Scientist: Our target is an SgcJ/EcaC family oxidoreductase from Gammaproteobacteria.

Its sequence is: MEEMHPVEAVIAAADDAINREDIDAVMECYAEHAVLVVRPGMHAVGKGQIRQALMAIAEHFAHTLMVEQLTMEVLDSGNTALVVALTRISAKGMEPVDRKAIYVFERGSNGRWLCTIDNSYGHELLEGVHA

The starting 73-residue minibinder is: MTRPERVREILREAREIDDPLDFAAVVAYFVMLPATAEDPTEEDRRAFAEGKEEMEEIKREFVERKARERAER

Here is the predicted structure of the unmutated complex.
């Protein structure tokens, strides 16, 4: 029997929380010092900044933002998991966009996986090297 | 880069963005900047305040531009 990696369940929970506008549930998926790439060269560091960034994005789209993982690959090295995903983002007033995302998860001593790096821009991150 | 220089850079970039998701991201990053500043100088506070006013203008221009583009389709 082929089993899903635990981080896939964490990602599914985060997506569901985003789609029902439950910011507190979204934040439970991040490690305390996680980094979110808001845009290449523009990083939110720590849960406080991540919350502010996510709330501002949701507000811009009048809370119609939706996310869906179209496909995922997980590379697990024990206490670290690298996720490479194709993530579809949609909202009222925009065409759906597919992002090649990279997520890093770390397993704590209690076995719980939390996101430590949320990079929905993938390799496009290099375009912000001068910012 | 100083905080006022960073504010100006972000505002300049925001004026050039056409993609709605990228625009929302830049606005989100701009909104969180003042809270990240430890011991802001008077110059920092002025830049944040003036930048906020300019960003509101940029947001209005973005919304108007997208509305025109939709009407032309």
């Amino acid at each position: 029997m082929e089993e899903m990696h635990p981080v896939e369940a964490v990602i599914a929970a985060a997506d569901d929380a985003i789609n029902r506008e439950d910011i507190d549930a979204v934040m439970e998926c991040y490690a305390e010092h996680a980094v979110l790439v808001v845009r290449p060269g523009m990083h939110a560091v720590g849960k406080g900044q991540i919350r502010q960034a996510l709330m501002a994005i949701a507000e811009h789209f009048a809370h119609t933002l939706m996310v869906e993982q179209l496909t995922m690959e997980v590379l697990d090295s024990g206490n670290t998991a690298l996720v490479v995903a194709l993530t579809r983002i949609s909202a009222k007033g925009m065409e759906p966009v597919d992002r090649k995302a990279i997520y890093v998860f770390e397993r704590g001593s209690n076995g719980r996986w939390l996101c430590t790096i949320d990079n929905s821009y993938g390799h496009e991150l290099l375009e912000g090297v001068h910012a | 880069m100083t905080r006022p220089e960073r504010v100006r850079e972000i505002l300049r970039e925001a004026r050039e963005i056409d993609d709605p998701l990228d625009f929302a991201a830049v606005v989100a990053y701009f909104v969180m900047l003042p809270a990240t500043a430890e011991d802001p100088t008077e110059e920092d506070r002025r830049a944040f305040a003036e930048g906020k006013e300019e960003m509101e203008e940029i947001k209005r221009e973005f919304v108007e531009r997208k509305a025109r583009e939709r009407a032309e389709r």

What is the site like?

Colleague: It spans helix, strands and loops. The binder's second helix lies against hydrophobic target residues, including Met42, Ile57 and Phe61, with Arg39 and His60 alongside. All structures and binding effects here are computed rather than measured, and may be mistaken.

Scientist: After editing binder lysine 59 to arginine, how well does it bind?

Colleague: Probably better, so this candidate becomes the current lead. Lys59, in the third helix, has no lasting contact, whereas arginine grazes target His60. Binder Asp22 also gains a salt bridge to target Arg39, which may contribute.

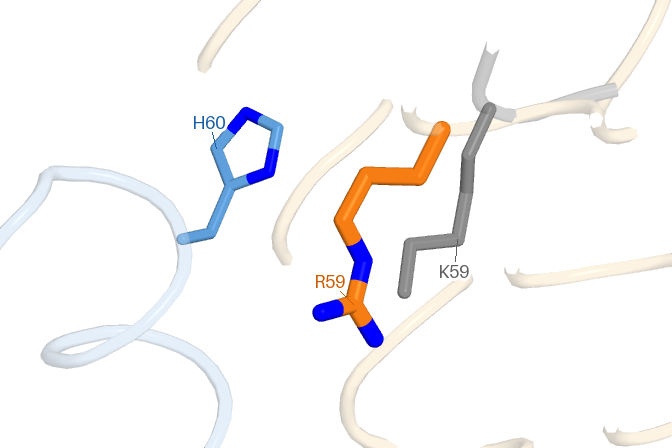
Lysine 59 to arginine, with the old side chain gray, the new one orange and target His60 blue. Dashes in these pictures mark polar contacts in a single prediction; only those that persist from model to model count as bonds in the text.

Scientist: Would phenylalanine 23 to arginine with arginine 70 to glutamate be a step backward?

Colleague: Yes, predicted binding worsens greatly. In the lead, Phe23 rests against target His60, and Arg70 hydrogen-bonds to the backbone of target Gly93. The candidate has no reliable placement; losing either the ring or the hydrogen-bond donor could be responsible.

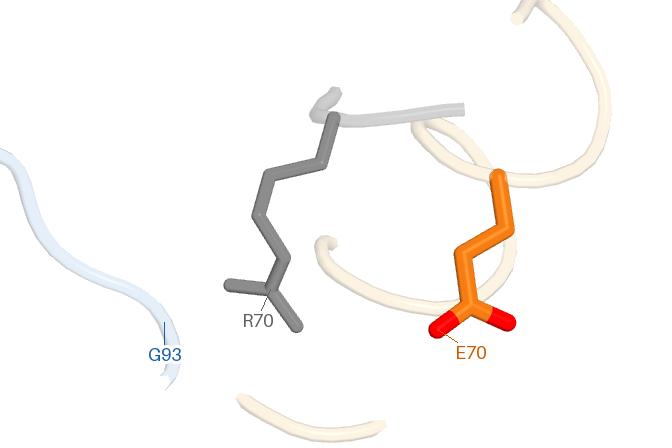
Arginine 70 to glutamate near target Gly93, overlaid on the earlier pose.

Scientist: Does proline 20 to threonine make a weaker binder?

Colleague: Yes, much weaker in the prediction. Proline, at the start of the second helix, lies against target Phe61 and Met94. Threonine holds neither contact, and binder Asp22 loses its bridge to Arg39. Proline's rigidity may help position this end of the helix.

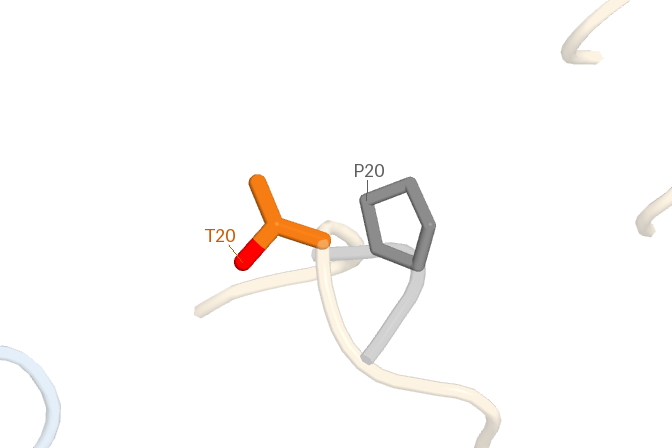
Proline 20 to threonine, with the old binder overlaid on the new pose.

Scientist: Is alanine 24 to arginine with alanine 28 to lysine a gain in affinity?

Colleague: No, expected affinity drops sharply, and no dependable pose emerges. These second-helix alanines face the target, Ala24 at His60 and Phe61, Ala28 at Ala53 and Ile57. Long, charged side chains probably fit poorly on that close, largely nonpolar surface.

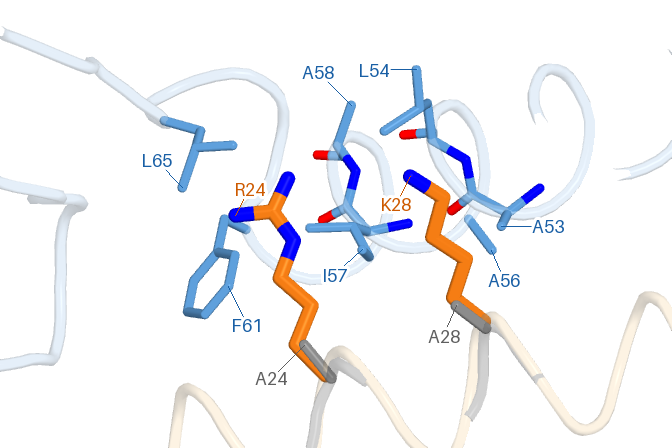
Alanine 24 to arginine and alanine 28 to lysine, overlaid on the earlier pose near target Ala53, Ile57 and Phe61.

Scientist: If we change glutamate 13 to proline and alanine 25 to arginine, do we lose affinity?

Colleague: Yes, predicted affinity falls steeply. Proline removes a salt bridge to target Arg39 and may distort the first helix. Where Ala25 simply touches target Val38, arginine hydrogen-bonds to Ser120 and the Val37 and Val38 backbones, but approaches the target's positive Arg99. Either edit could outweigh those new bonds.

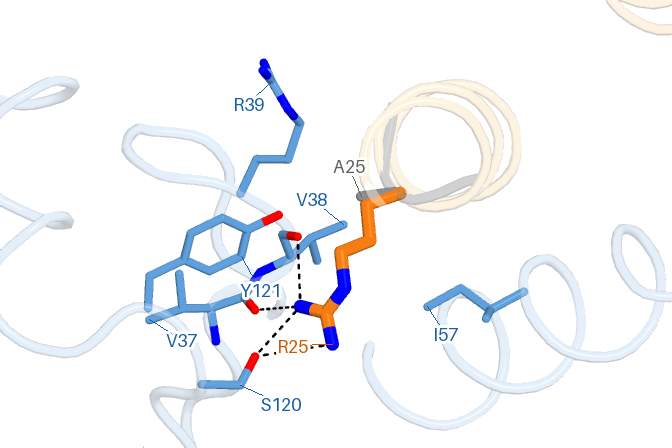
Alanine 25 to arginine among target Val37, Val38, Arg39, Ser120 and Tyr121.

Scientist: For aspartate 19 to serine with valine 63 to tyrosine, which way does binding move?

Colleague: Upward in the prediction, and both edits enter the current lead. Val63, in the third helix, only brushes target His60; tyrosine's longer reach brings packing and a hydrogen bond. That plausibly helps, though loop residue 19 changes too, losing a faint contact with target Arg99.

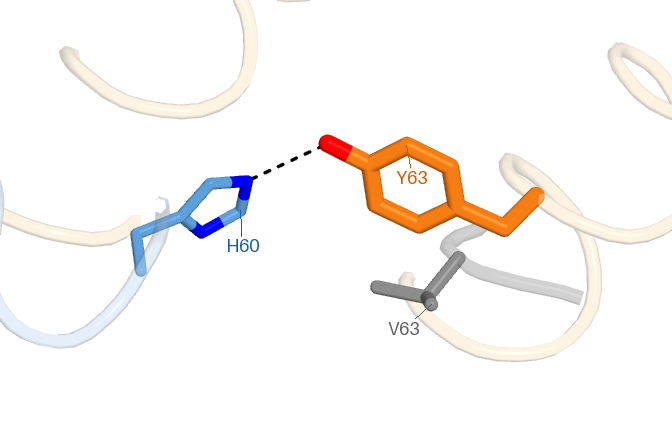
Valine 63 to tyrosine beside target His60.

Scientist: After proline 20 to glutamate, how well does the candidate bind?

Colleague: Probably less well than the current lead. Glutamate keeps proline's contact with target Met94, but neighboring binder Leu21 loses its own. Again, proline's shape may help seat the helix.

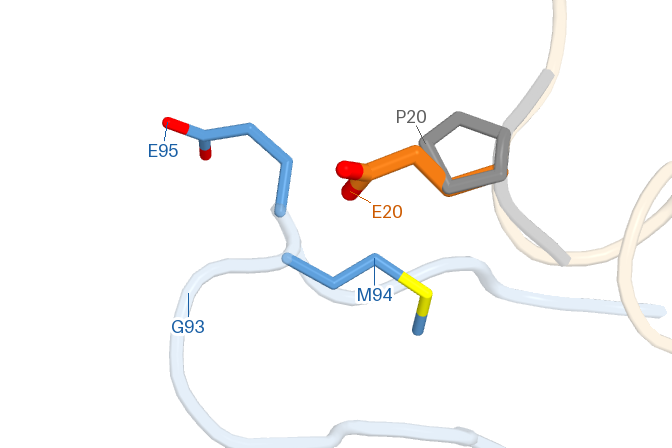
Proline 20 to glutamate near target Gly93, Met94 and Glu95.

Scientist: Would isoleucine 10 to phenylalanine with threonine 36 to tyrosine set us back?

Colleague: Yes, modelled binding is far worse. Ile10 skims target Met42, while Thr36, late in the second helix, meets target Gln49 and Gln52. The rings may be too bulky, but without a trustworthy pose that remains a guess.

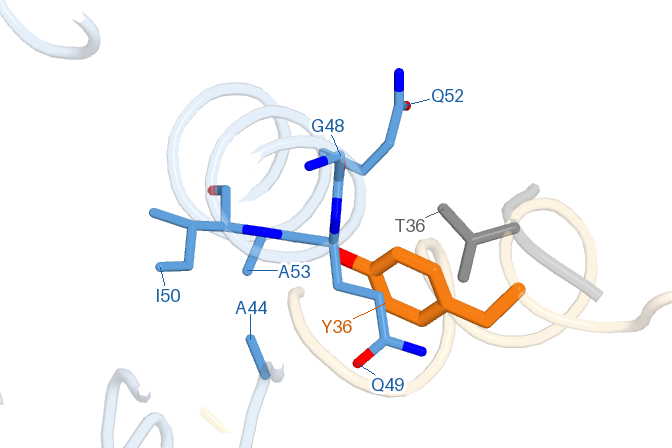
Threonine 36 to tyrosine, overlaid on the earlier pose near target Gln49 and Gln52.

Scientist: Does glutamate 16 to aspartate with leucine 21 to isoleucine weaken binding?

Colleague: Yes, it is predicted to be much weaker. Position 16 has no stable contact either way. Isoleucine keeps leucine's contacts with target Phe61, Ile89, Met94 and Val97 but loses Arg99, and packing farther along the helix thins. Its branching near the backbone may shift the helix, though the edits aren't separated.

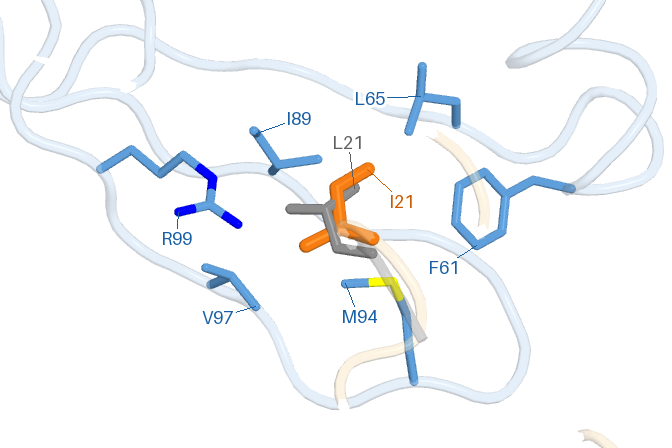
Leucine 21 to isoleucine among target Phe61, Ile89, Met94, Val97 and Arg99.

Scientist: Does arginine 6 to lysine with proline 20 to threonine gain affinity?

Colleague: No, it greatly reduces computed affinity. Lysine loses the first helix's hydrogen bond to the backbone of target Gly41. Threonine here retains target Met94 and adds Phe61, yet its earlier result alone suggests it shares the blame.

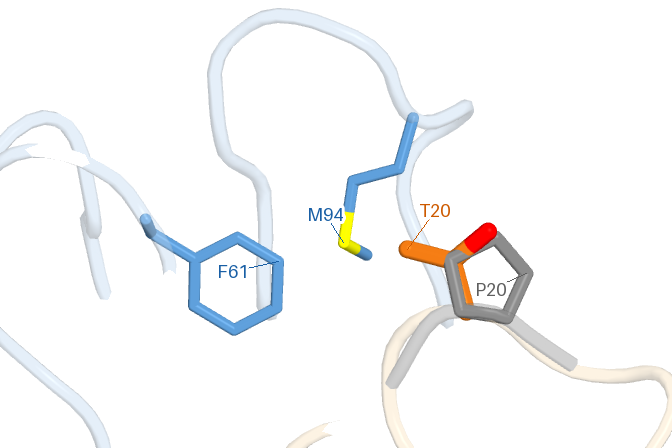
Proline 20 to threonine beside target Phe61 and Met94.

Scientist: If we pair arginine 6 to lysine with glutamate 13 to tyrosine, do we lose affinity?

Colleague: Yes, expected affinity falls. The bond to target Gly41 disappears again. Tyrosine touches target Met42 as glutamate does, but removes a negative charge near target Arg39. Either loss could matter.

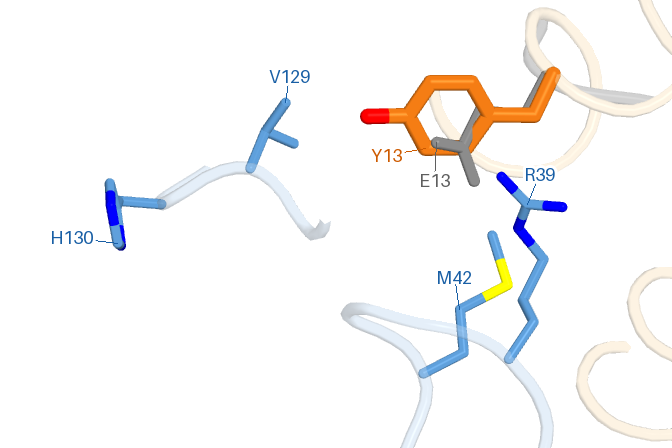
Glutamate 13 to tyrosine near target Arg39 and Met42.

Scientist: For isoleucine 10 to methionine with glutamate 13 to isoleucine, what is the direction of change?

Colleague: Downward: predicted binding deteriorates. Both positions keep their contacts with target Met42, position 10 only faintly. The cost may be indirect, since binder Arg6 loses target Gly41 and binder Val26 loses target Arg39.

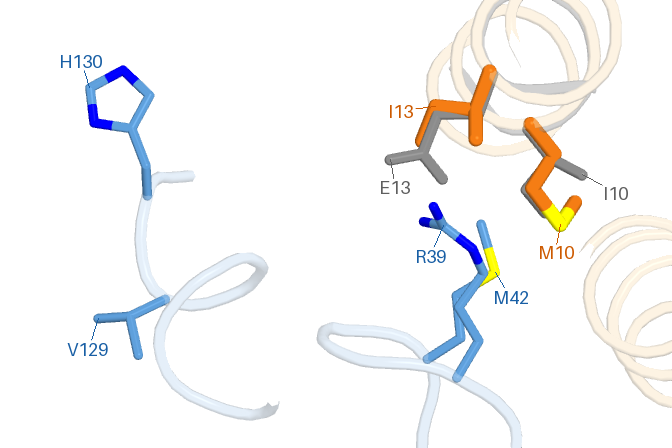
Isoleucine 10 to methionine and glutamate 13 to isoleucine near target Arg39 and Met42.

Scientist: After glutamate 64 to alanine, how well does it bind?

Colleague: Probably about as well as before, so the edit isn't kept. Neither side chain engages the target from this third-helix position. Binder Ile17 picks up target Arg39, with no evident benefit.

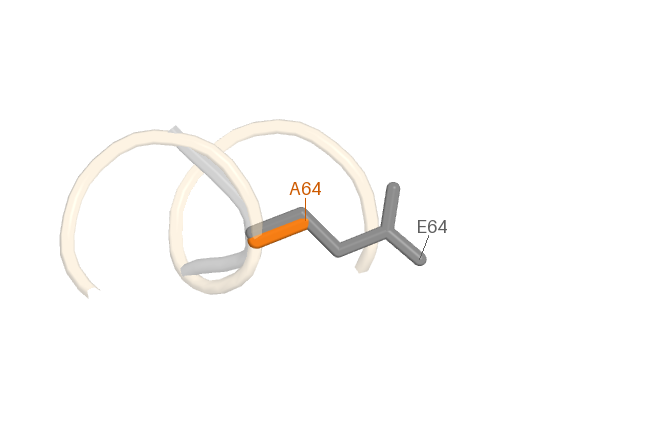
Glutamate 64 to alanine, with no target residue close enough to draw.

Scientist: Would proline 20 to glutamate with proline 34 to alanine be a step backward?

Colleague: No, a predicted step forward, and this becomes the current lead. Glu20 touches target Phe61 as well as Met94, and binder Ile17 gains target Arg39, although binder Leu21 loses Met94. Since Glu20 alone does worse, Ala34 makes the difference in this pairing. Position 34 has no persistent target contact before or after, so removing a proline within the helix may improve its shape.

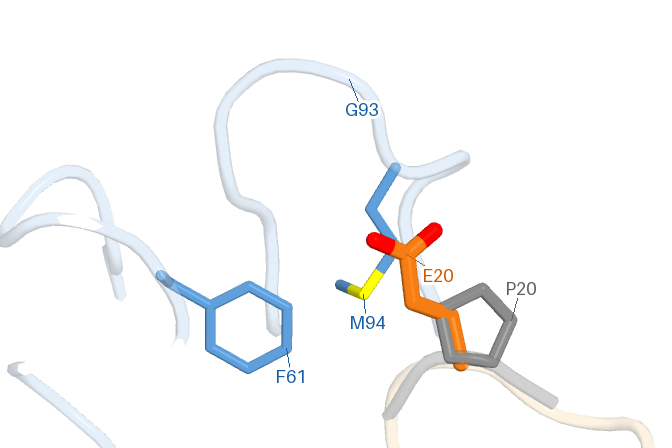
Proline 20 to glutamate near target Phe61, Gly93 and Met94.

Scientist: Does phenylalanine 23 to leucine with valine 31 to phenylalanine make a weaker binder?

Colleague: Yes, weaker as modelled. Leucine still meets target His60, but Phe31 loses valine's contact with target Ala56. Histidine may prefer an aromatic neighbor, or position 31 may need something compact.

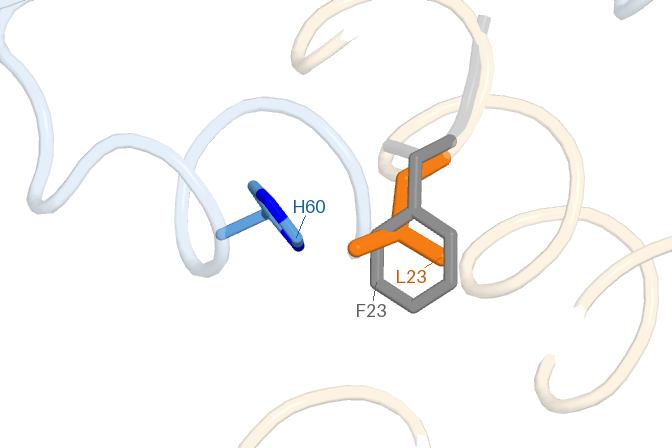
Phenylalanine 23 to leucine beside target His60.

Scientist: Is alanine 28 to leucine with alanine 35 to aspartate a gain in affinity?

Colleague: No, predicted affinity is far lower. Leucine adds target Val38 and Ala53 to alanine's Ala56 and Ile57, while aspartate keeps little of Ala35's contact with target Gln52. Binder Phe23 and Arg59 both lose their packing against target His60. Extra bulk may wedge the helix away, though aspartate could also hurt.

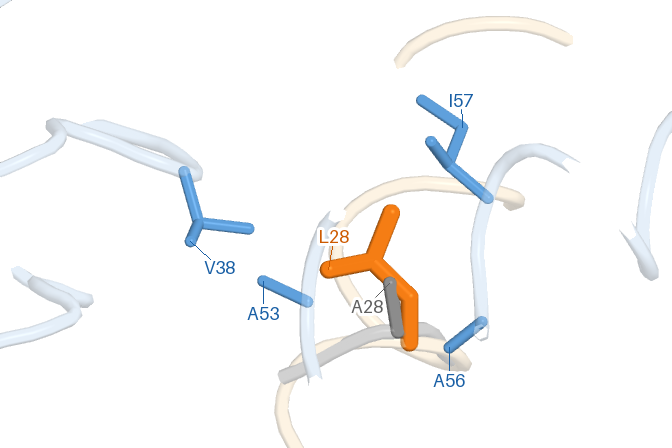
Alanine 28 to leucine among target Val38, Ala53, Ala56 and Ile57.

Scientist: Which design is best overall?

Colleague: The one combining lysine 59 to arginine, aspartate 19 to serine, valine 63 to tyrosine, proline 20 to glutamate and proline 34 to alanine. It is predicted to bind far better than the start, with a confidently modelled interface.

Its sequence is: MTRPERVREILREAREIDSELDFAAVVAYFVMLAATAEDPTEEDRRAFAEGKEEMEEIRREFYERKARERAER

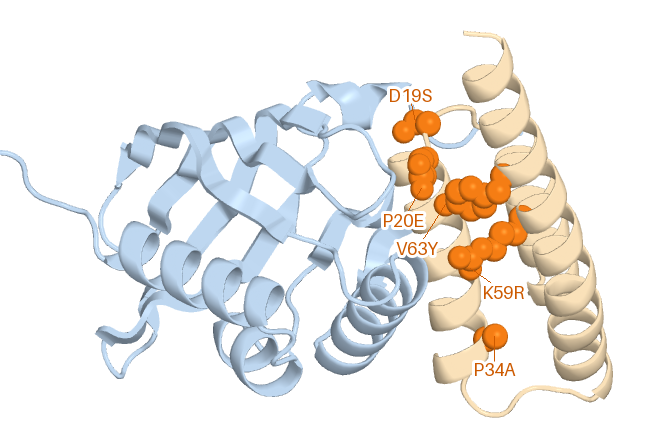
The final complex, with the target pale blue, the binder pale orange and side chains that differ from the start as orange spheres.

Scientist: So what does this target want from a binder?

Colleague: The predictions favor a closely fitting second helix. Binder Leu21 sits among target Phe61, Ile89 and Val97, small alanines occupy positions 24, 25 and 28, and binder Met32 and Thr36 meet target Gln49 and Gln52. Around target His60 they favor aromatic Phe23 and hydrogen-bonding Arg59 and Tyr63. Acidic binder Glu13 and Asp22 complement target Arg39, while binder Arg6 and Arg70 donate hydrogen bonds to the target backbone.

They disfavor bulky or charged replacements for those alanines, isoleucine at 21 and large rings at 31 or 36, although that evidence comes from paired edits. At binder position 20 they disfavor threonine, and favor glutamate only when alanine also replaces Pro34.